Side-chain edits in a nanobody against a Methylophaga helix-turn-helix domain protein

The surface that the nanobody covers on this helix-turn-helix domain protein from Methylophaga is made of helices and their adjoining loops, and mixes nonpolar side chains with acidic and basic ones. All structures and outcomes here come from computation, and none is measured in an experiment.

Target sequence, possibly one domain of the protein: MQKKAKNRAEIIEQLKERMNSFKLTVTHDPLVPEWLAADMLRLKSDVFVEIVLLDDCPLKPIYKSGGRFYRLDDIAEFYETYE

Starting nanobody: DVQLVESGGGSVQAGGSLRLSCAASGRGVSYILFAWFRQAPGKEREFVVAIFVRSGRTSYADSVKGRFTISVDNAKDTVYLQMNSLKPEDTAVYYCAAVAYLEGTPYYDRYWGLGTQVTVSS

Modelled complex:
């Protein structure tokens, strides 16, 4: 059984619904807290951190009060490398 | 169960070359990233290089850029490390690592090989 690849827009909408389910604010350029970013990508938290600290990783942390955050668009782009 | 088996280590004179291999095996395993780390005596394990399997995107430590090249044979789930212009400071145990999804588990996890010795003499 083969999975069909989702396009970027479908991935983004799925991720926005995930944010809404946790009652997180969804703007036009949402920031996702690290715990949710790792879970969205089905990565254990420590593995996720090791990957995003690679120099050439396209998923760049944004440092804010409360820890590291990630742009939803960047998560969606990274998700596309899974399939 | 995921297993990583390194090979190709050995002794070489400075300026020489070696090619390491890492064969990944396991039933129901999907890989997103392979990496090489190394640990010299009395030092902490340090990152050498990683490759994202699908995109081919690579990330190299500064100390090996231009001398080391990582590649993947997707048909055989084997990753290679071509090491050129070797220096004595490259002497270490080299470890293969993978980030992979094992069928029946909820998350991608990190897996390590047992390592292969590389010795570079002056």
């Amino acid at each position: 059984m083969q999975k069909k690849a989702k396009n970027r827009a479908e991935i983004i909408e799925q991720l926005k619904e995930r944010m809404n389910s946790f009652k997180l604010t969804v703007t036009h350029d949402p920031l996702v807290p690290e715990w949710l970013a790792a879970d969205m990508l089905r990565l254990k938290s420590d593995v996720f951190v090791e990957i995003v600290l690679l120099d050439d990783c396209p998923l760049k942390p944004i440092y804010k009060s409360g820890g590291r955050f990630y742009r939803l668009d960047d998560i969606a782009e990274f998700y596309e490398t899974y399939e | 169960d995921v297993q990583l088996v390194e090979s190709g280590g050995g002794s070489v004179q400075a300026g020489g070359s070696l090619r390491l291999s890492c064969a990944a095996s396991g039933r129901g395993v999907s890989y997103i990233l392979f990496a090489w780390f190394r640990q010299a005596p009395g030092k902490e394990r340090e990152f050498v290089v990683a490759i994202f399997v699908r995109s081919g995107r690579t990330s190299y430590a500064d100390s090996v850029k231009g001398r080391f090249t990582i590649s993947v044979d997707n048909a055989k789930d084997t990753v290679y490390l071509q090491m050129n212009s070797l220096k004595p400071e490259d002497t270490a145990v080299y470890y293969c690592a993978a980030v992979a999804y094992l069928e029946g588990t909820p998350y991608y996890d990190r897996y390590w090989g047992l390592g292969t010795q590389v010795t570079v003499s002056s």

Each chain is numbered sequentially, without an antibody numbering scheme. At the start, the binder's CDR1 and CDR2 lie against target I51, L54, D56, P58, F78 and T81 to E83. CDR3 runs along target R42 to K44 and also reaches D39, D46, V47 and E50. Every edit is to the binder, and each variant is built from and compared with the best design so far.

With I32L and F34M together in CDR1, predicted affinity rises. Binder L32 touches target Y82, as the isoleucine did, and position 34 has no lasting target contact in either form. Binder R57 gains a contact with target D56. The gain may reflect a subtle change in the loop's fit, but this variant cannot assign it to either edit. Both are carried forward.

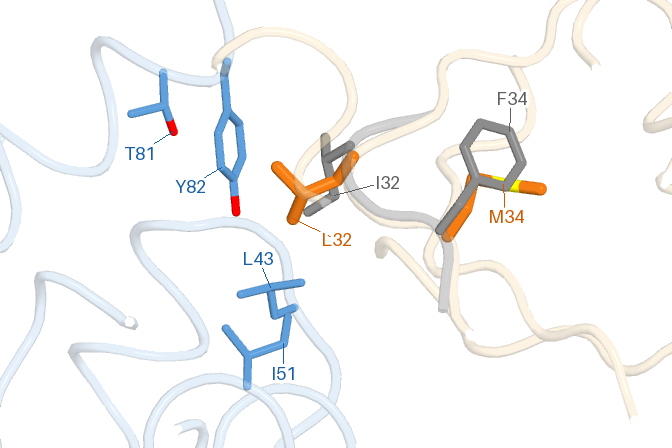
I32L and F34M near target L43, I51, T81 and Y82, with old side chains in gray, new ones in orange and target residues in blue. Each close-up shows one of several predicted models, with close polar atoms joined by dashes; the text follows the consensus of the predictions, so the two can differ.

The CDR3 pair Y101W and Y107E gives a poorer predicted binder. Binder Y101 grazes target R42, whereas tryptophan makes no consistent contact. Glutamate at 107 still lies along target R42, L43 and K44 but loses the tyrosine's hydrogen bond to D39. An acid near that aspartate may be unfavorable, though either edit could be responsible.

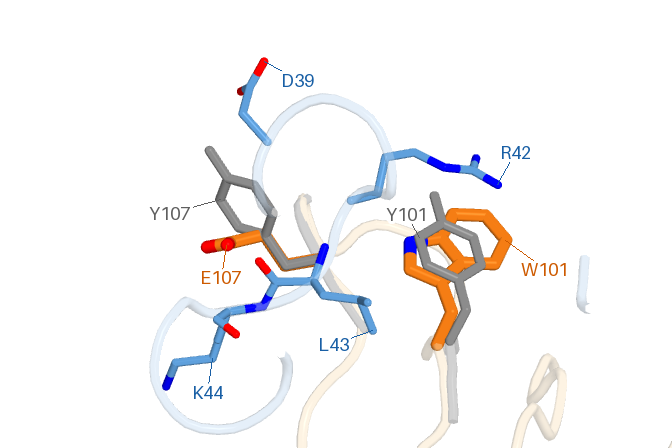
Y107E and Y101W with target D39, R42, L43 and K44.

D109L has a large negative predicted effect. Binder D109 rests against target K44 and forms a salt bridge with it, while leucine keeps no contact. The backbone hydrogen bond from neighboring Y108 to K44 also disappears, suggesting that the charge pair helps hold this stretch of CDR3 against the target loop.

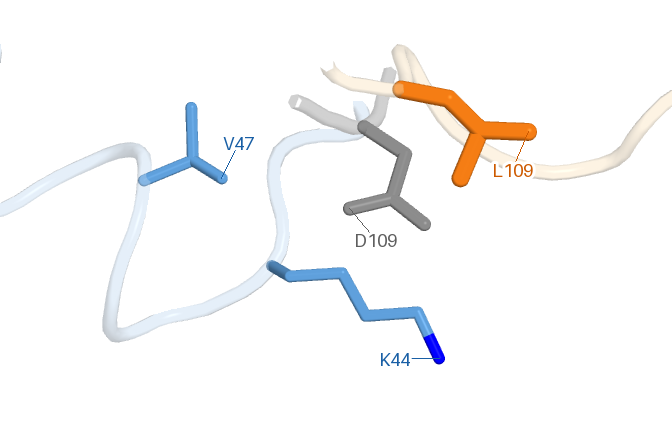
D109L with target K44 and V47.

L33V leaves predicted affinity about the same. The binder's leucine only brushes target I51 and L54, and valine settles against I51. Nearby, binder A50, F52 and S59 gain contacts with target L54, C57 and the D55 backbone, respectively, while R57 leaves D56. These shifts bring no net benefit, and leucine stays.

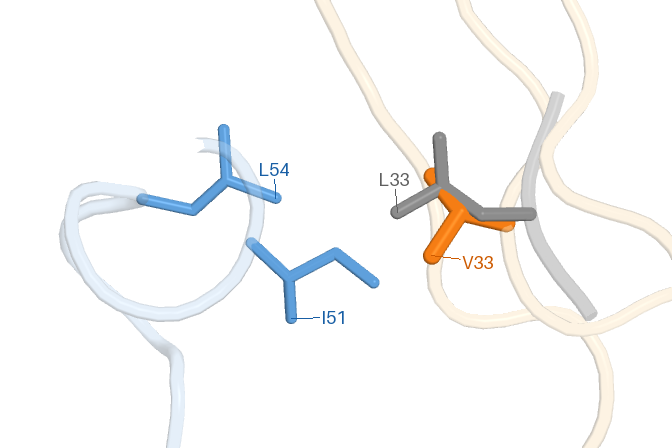
L33V with target I51 and L54.

Predicted affinity falls sharply when Y107G is combined with Y108E, and the nanobody can no longer be placed reliably on the target. The two tyrosines cover target R42 to K44, with Y107 hydrogen bonded to D39 and Y108 touching Y82 and pairing its backbone with those of R42 and K44. Losing both rings probably removes an anchor, although their separate shares are unresolved here.

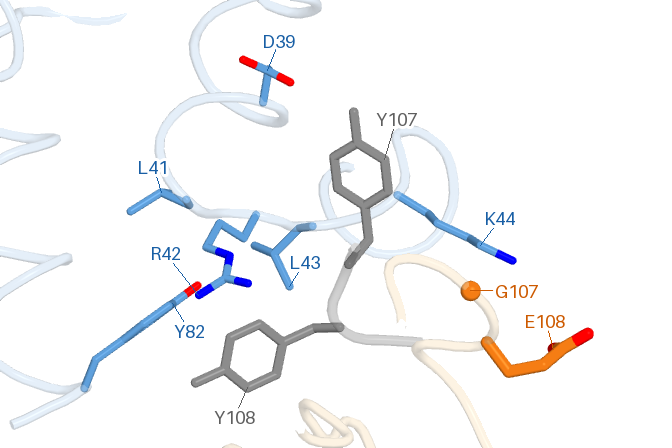
Y108E and Y107G laid onto the earlier design's pose, with target D39, L41 to K44 and Y82.

The G104S variant is a poorer predicted binder. Neither glycine nor serine at this CDR3 position stays in touch with the target, so the contacts do not explain the loss. Glycine may permit a backbone shape that serine adopts less easily.

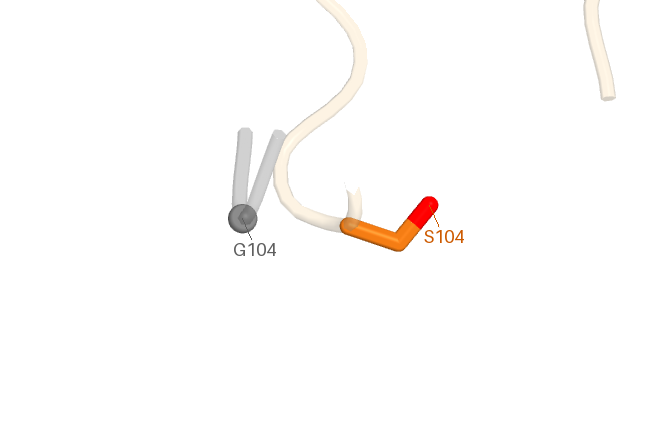
G104S, with no target residue close enough to be drawn.

For R57L in CDR2, the predicted effect is large and positive. Arginine lies against target D56 and P58, whereas leucine contacts D56 and Y82. Binder L32 now also reaches target L43 and F78, and F52 reaches Y82, which Y108 leaves. A compact nonpolar side chain appears to let CDR1 and CDR2 close around the target's aromatic residues. R57L joins I32L and F34M in the best design so far.

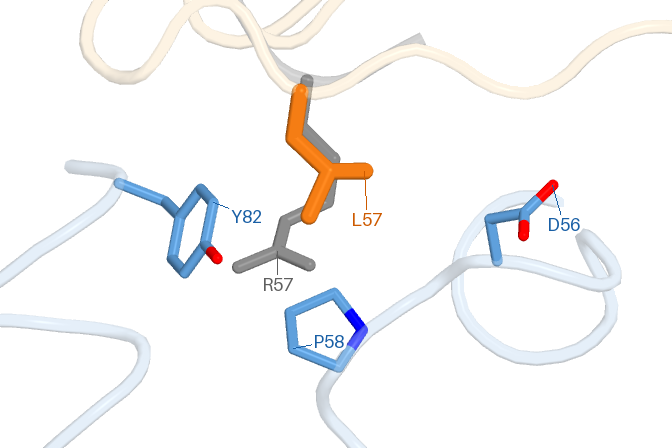
R57L with target D56, P58 and Y82.

F52G makes a much poorer predicted binder. The CDR2 phenylalanine fits among target I51, P58, F78 and Y82, and glycine retains only a faint contact with Y82. Binder L32 also loses target L43, and S59 trades a hydrogen bond to D56 for one to the D55 backbone. Removing the ring probably leaves this hydrophobic patch unfilled.

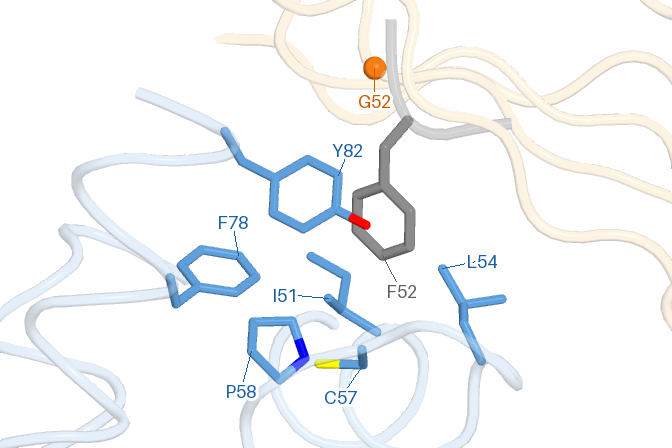
F52G with target I51, P58, F78 and Y82.

With R54L, predicted affinity falls. Binder R54, in CDR2, hydrogen bonds to the backbone of E83, the last residue of the target sequence. Leucine touches target Y82 and E83, but its side chain cannot donate that bond. This acidic chain end seems better served by a positively charged donor than by extra nonpolar contact.

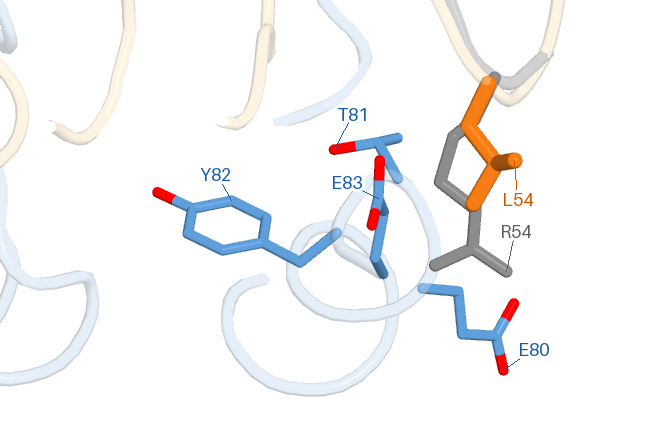
R54L with target E80, T81, Y82 and E83.

Together, L33I and F52R have a strongly negative predicted effect. Isoleucine at 33 lies against target I51. Arginine at 52 keeps F78 and hydrogen bonds to T81, but gives up I51, P58 and Y82, while binder L32 loses L43 and F78. Since valine is tolerated at 33 and glycine is costly at 52, the charged replacement of F52 is the likelier cause, though it is not tested alone.

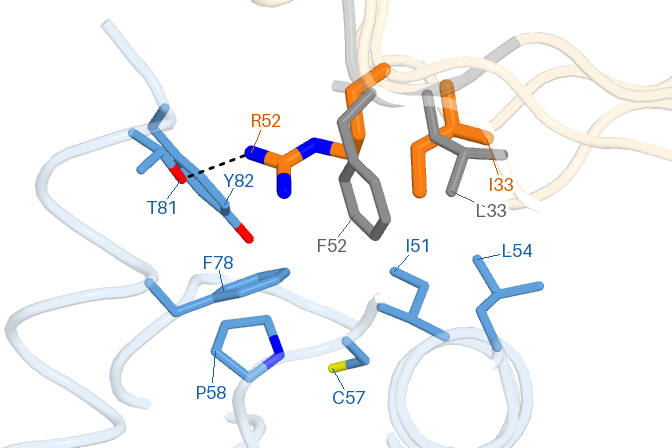
F52R and L33I with target I51, L54, P58, F78, T81 and Y82.

Y108T causes a steep fall in predicted affinity and leaves the position of the nanobody uncertain. In the best design so far, Y108 contacts target R42, L43 and E83 and makes backbone hydrogen bonds with R42 and K44. Threonine has the same backbone groups, so the ring is probably needed to seat them against the target.

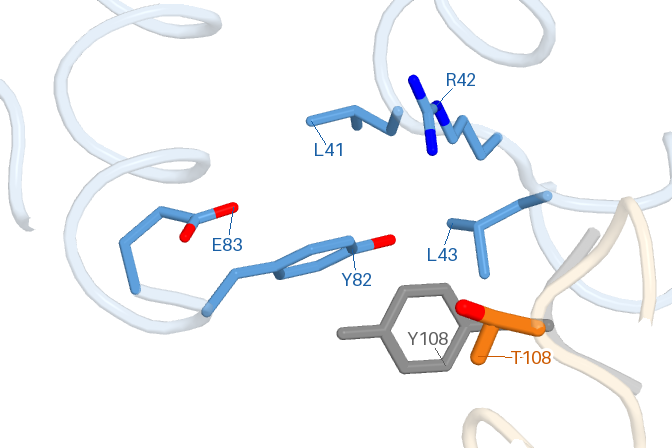
Y108T with target L41, R42, L43, Y82 and E83.

The predicted effect of L57F is large and negative. Phenylalanine touches target P58 in place of the leucine's partners, D56 and Y82. Binder S59 loses a hydrogen bond to D56, and L32 loses L43. Both arginine and phenylalanine end up against P58, which suggests that position 57 depends on leucine's size and shape as well as its nonpolar character.

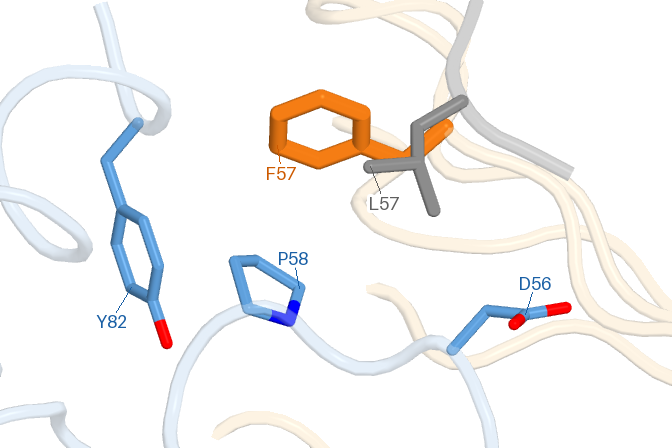
L57F with target D56, P58 and Y82.

Predicted affinity falls with Y101H. Binder Y101 now rests against target R42, which the smaller histidine only skims. Farther away, L32 loses target L43 and F78, and F52 loses Y82 as Y108 returns to it, undoing contact changes that came with R57L. Tyrosine may therefore help set the fit of the whole nanobody.

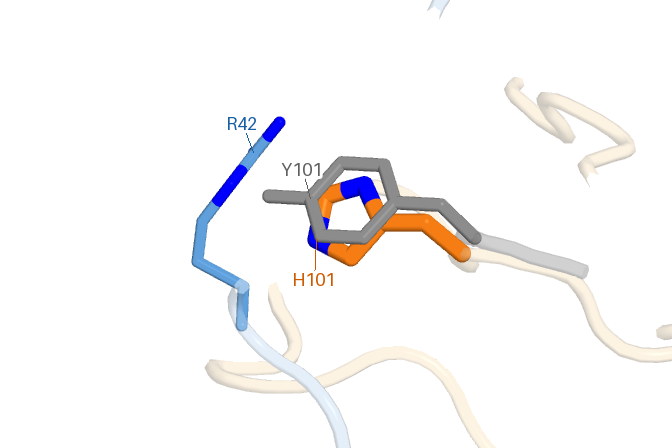
Y101H with target R42.

Y107W is roughly neutral for predicted affinity. Tryptophan covers target R42, L43 and K44 and touches D39 without the tyrosine's hydrogen bond. Binder Y108 loses its backbone bond to K44, while L32 gains a contact with E83. A broad aromatic face seems to matter more at 107 than the bond to D39. Tyrosine is retained.

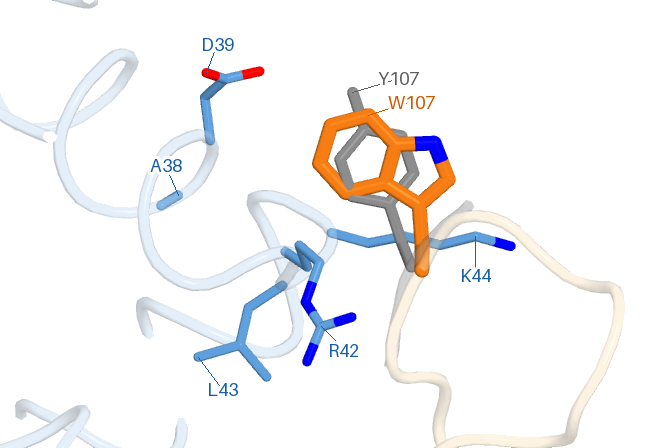
Y107W with target A38, D39, R42, L43 and K44.

Pairing L33N with Y107W yields a far poorer predicted binder. Tryptophan makes the same contacts as it does alone, asparagine only grazes target I51, and binder R110 loses its salt bridge to target D46. Because Y107W alone changes little, L33N is implicated, at least in this combination. A polar amide may sit badly beside I51, where leucine and valine are both accepted.

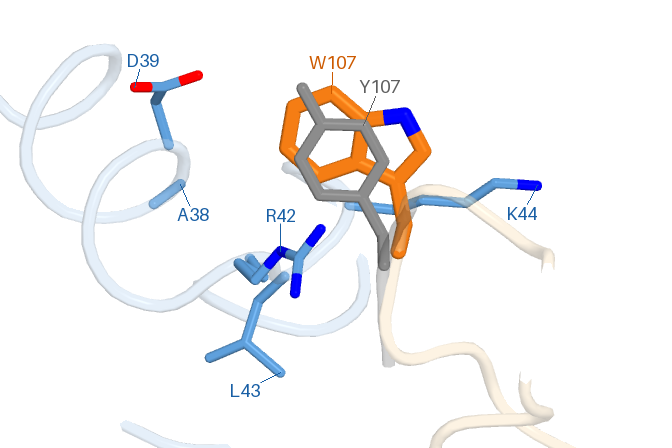
The Y107W edit of this pair, with target A38, D39, R42, L43 and K44.

On reversion with L32I, predicted affinity falls steeply. Binder L32 spans target L43, F78 and Y82, whereas isoleucine reaches only Y82, and binder F52 and S55 both lose Y82. The two isomers differ only in where they branch, so shape is the likely cause. This variant isolates the value of leucine at 32 when L57 is present, but leaves that of M34 open.

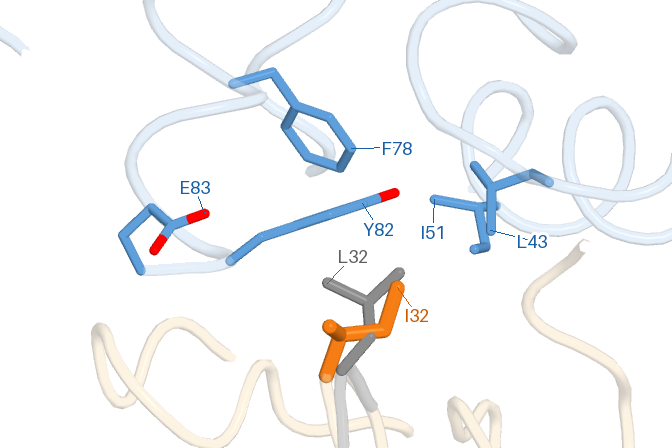
L32I with target L43, I51, F78, Y82 and E83.

Y107D has a strongly negative predicted effect. Aspartate still touches target R42 and K44 but loses L43 and the hydrogen bond to D39. Binder L32 also pulls away from L43 and F78, and F52 from Y82. Despite the two basic neighbors, a short acid apparently cannot replace an aromatic ring, and it may be repelled by D39.

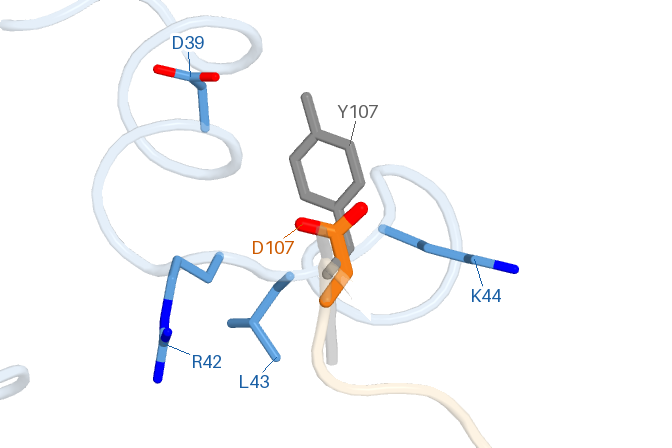
Y107D with target D39, R42, L43 and K44.

When L57R is combined with T105E, predicted affinity falls. The restored arginine returns to target D56 and P58 and gives up Y82. Position 105, in CDR3, has no persistent target contact as either threonine or glutamate. The loss agrees with the earlier preference for leucine at 57, though the contribution of T105E is unknown.

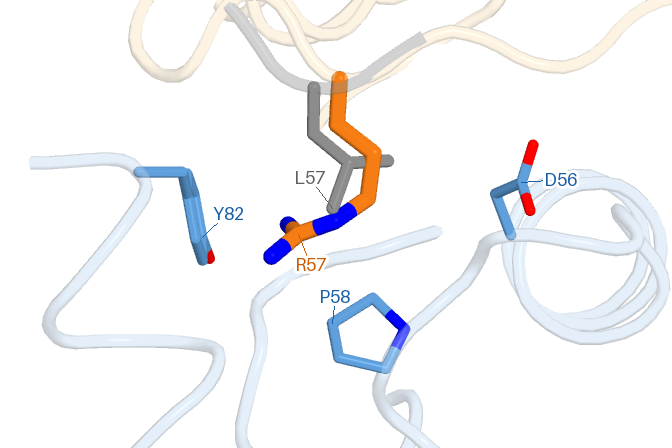
The L57R edit of this pair, with target D56, P58 and Y82.

P106A produces a poorer predicted binder. Proline and alanine each make only marginal contact with target R42, yet binder L32 loses L43 and F78, and F52 loses Y82. Proline restricts the backbone just before Y107 and Y108, so its benefit may lie in holding CDR3 in shape.

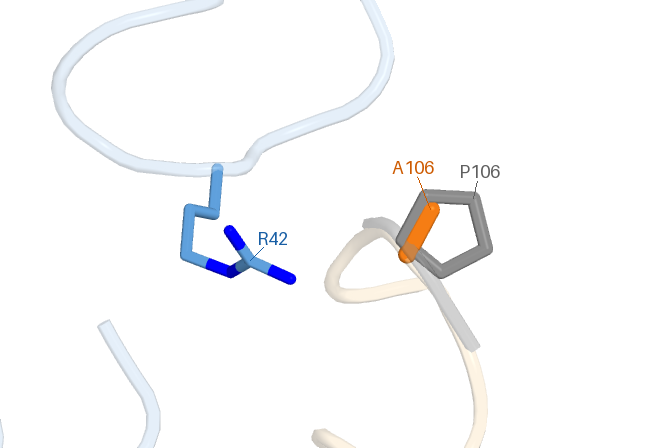
P106A with target R42.

The best design overall carries I32L, F34M and R57L. It is a far better predicted binder than the starting nanobody, and its modelled interface is moderately confident.

Final sequence: DVQLVESGGGSVQAGGSLRLSCAASGRGVSYLLMAWFRQAPGKEREFVVAIFVRSGLTSYADSVKGRFTISVDNAKDTVYLQMNSLKPEDTAVYYCAAVAYLEGTPYYDRYWGLGTQVTVSS

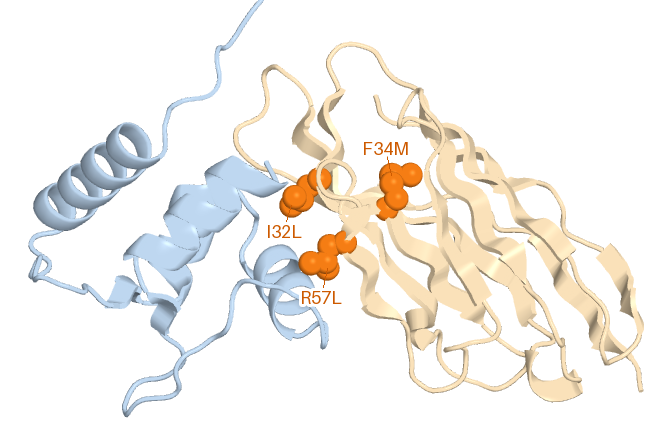
The whole final complex, with the target in pale blue, the binder in pale orange and the side chains that differ from the start as orange spheres.

The predictions favor a binder that fits the nonpolar surface around target L43, I51, F78 and Y82 closely, using leucine at 32, phenylalanine at 52 and leucine at 57, with an aliphatic residue such as leucine or valine at 33. Along target R42 to K44, they favor tyrosine at 101 and 108, tyrosine or tryptophan at 107, and aspartate at 109 to pair with K44. Binder R54 is favored as a hydrogen bond donor to the E83 backbone. Binder R110 forms salt bridges with target D46 and E50, but is never varied.

The same predictions argue against isoleucine at 32, arginine or phenylalanine at 57, and probably a polar residue at 33. They also disfavor removing the rings at 52 and 108, placing an acid at 107, and exchanging the charged residues at 54 and 109 for leucine. G104 and P106 are best kept as well, since their replacement lowers predicted affinity even though they have little or no contact with the target.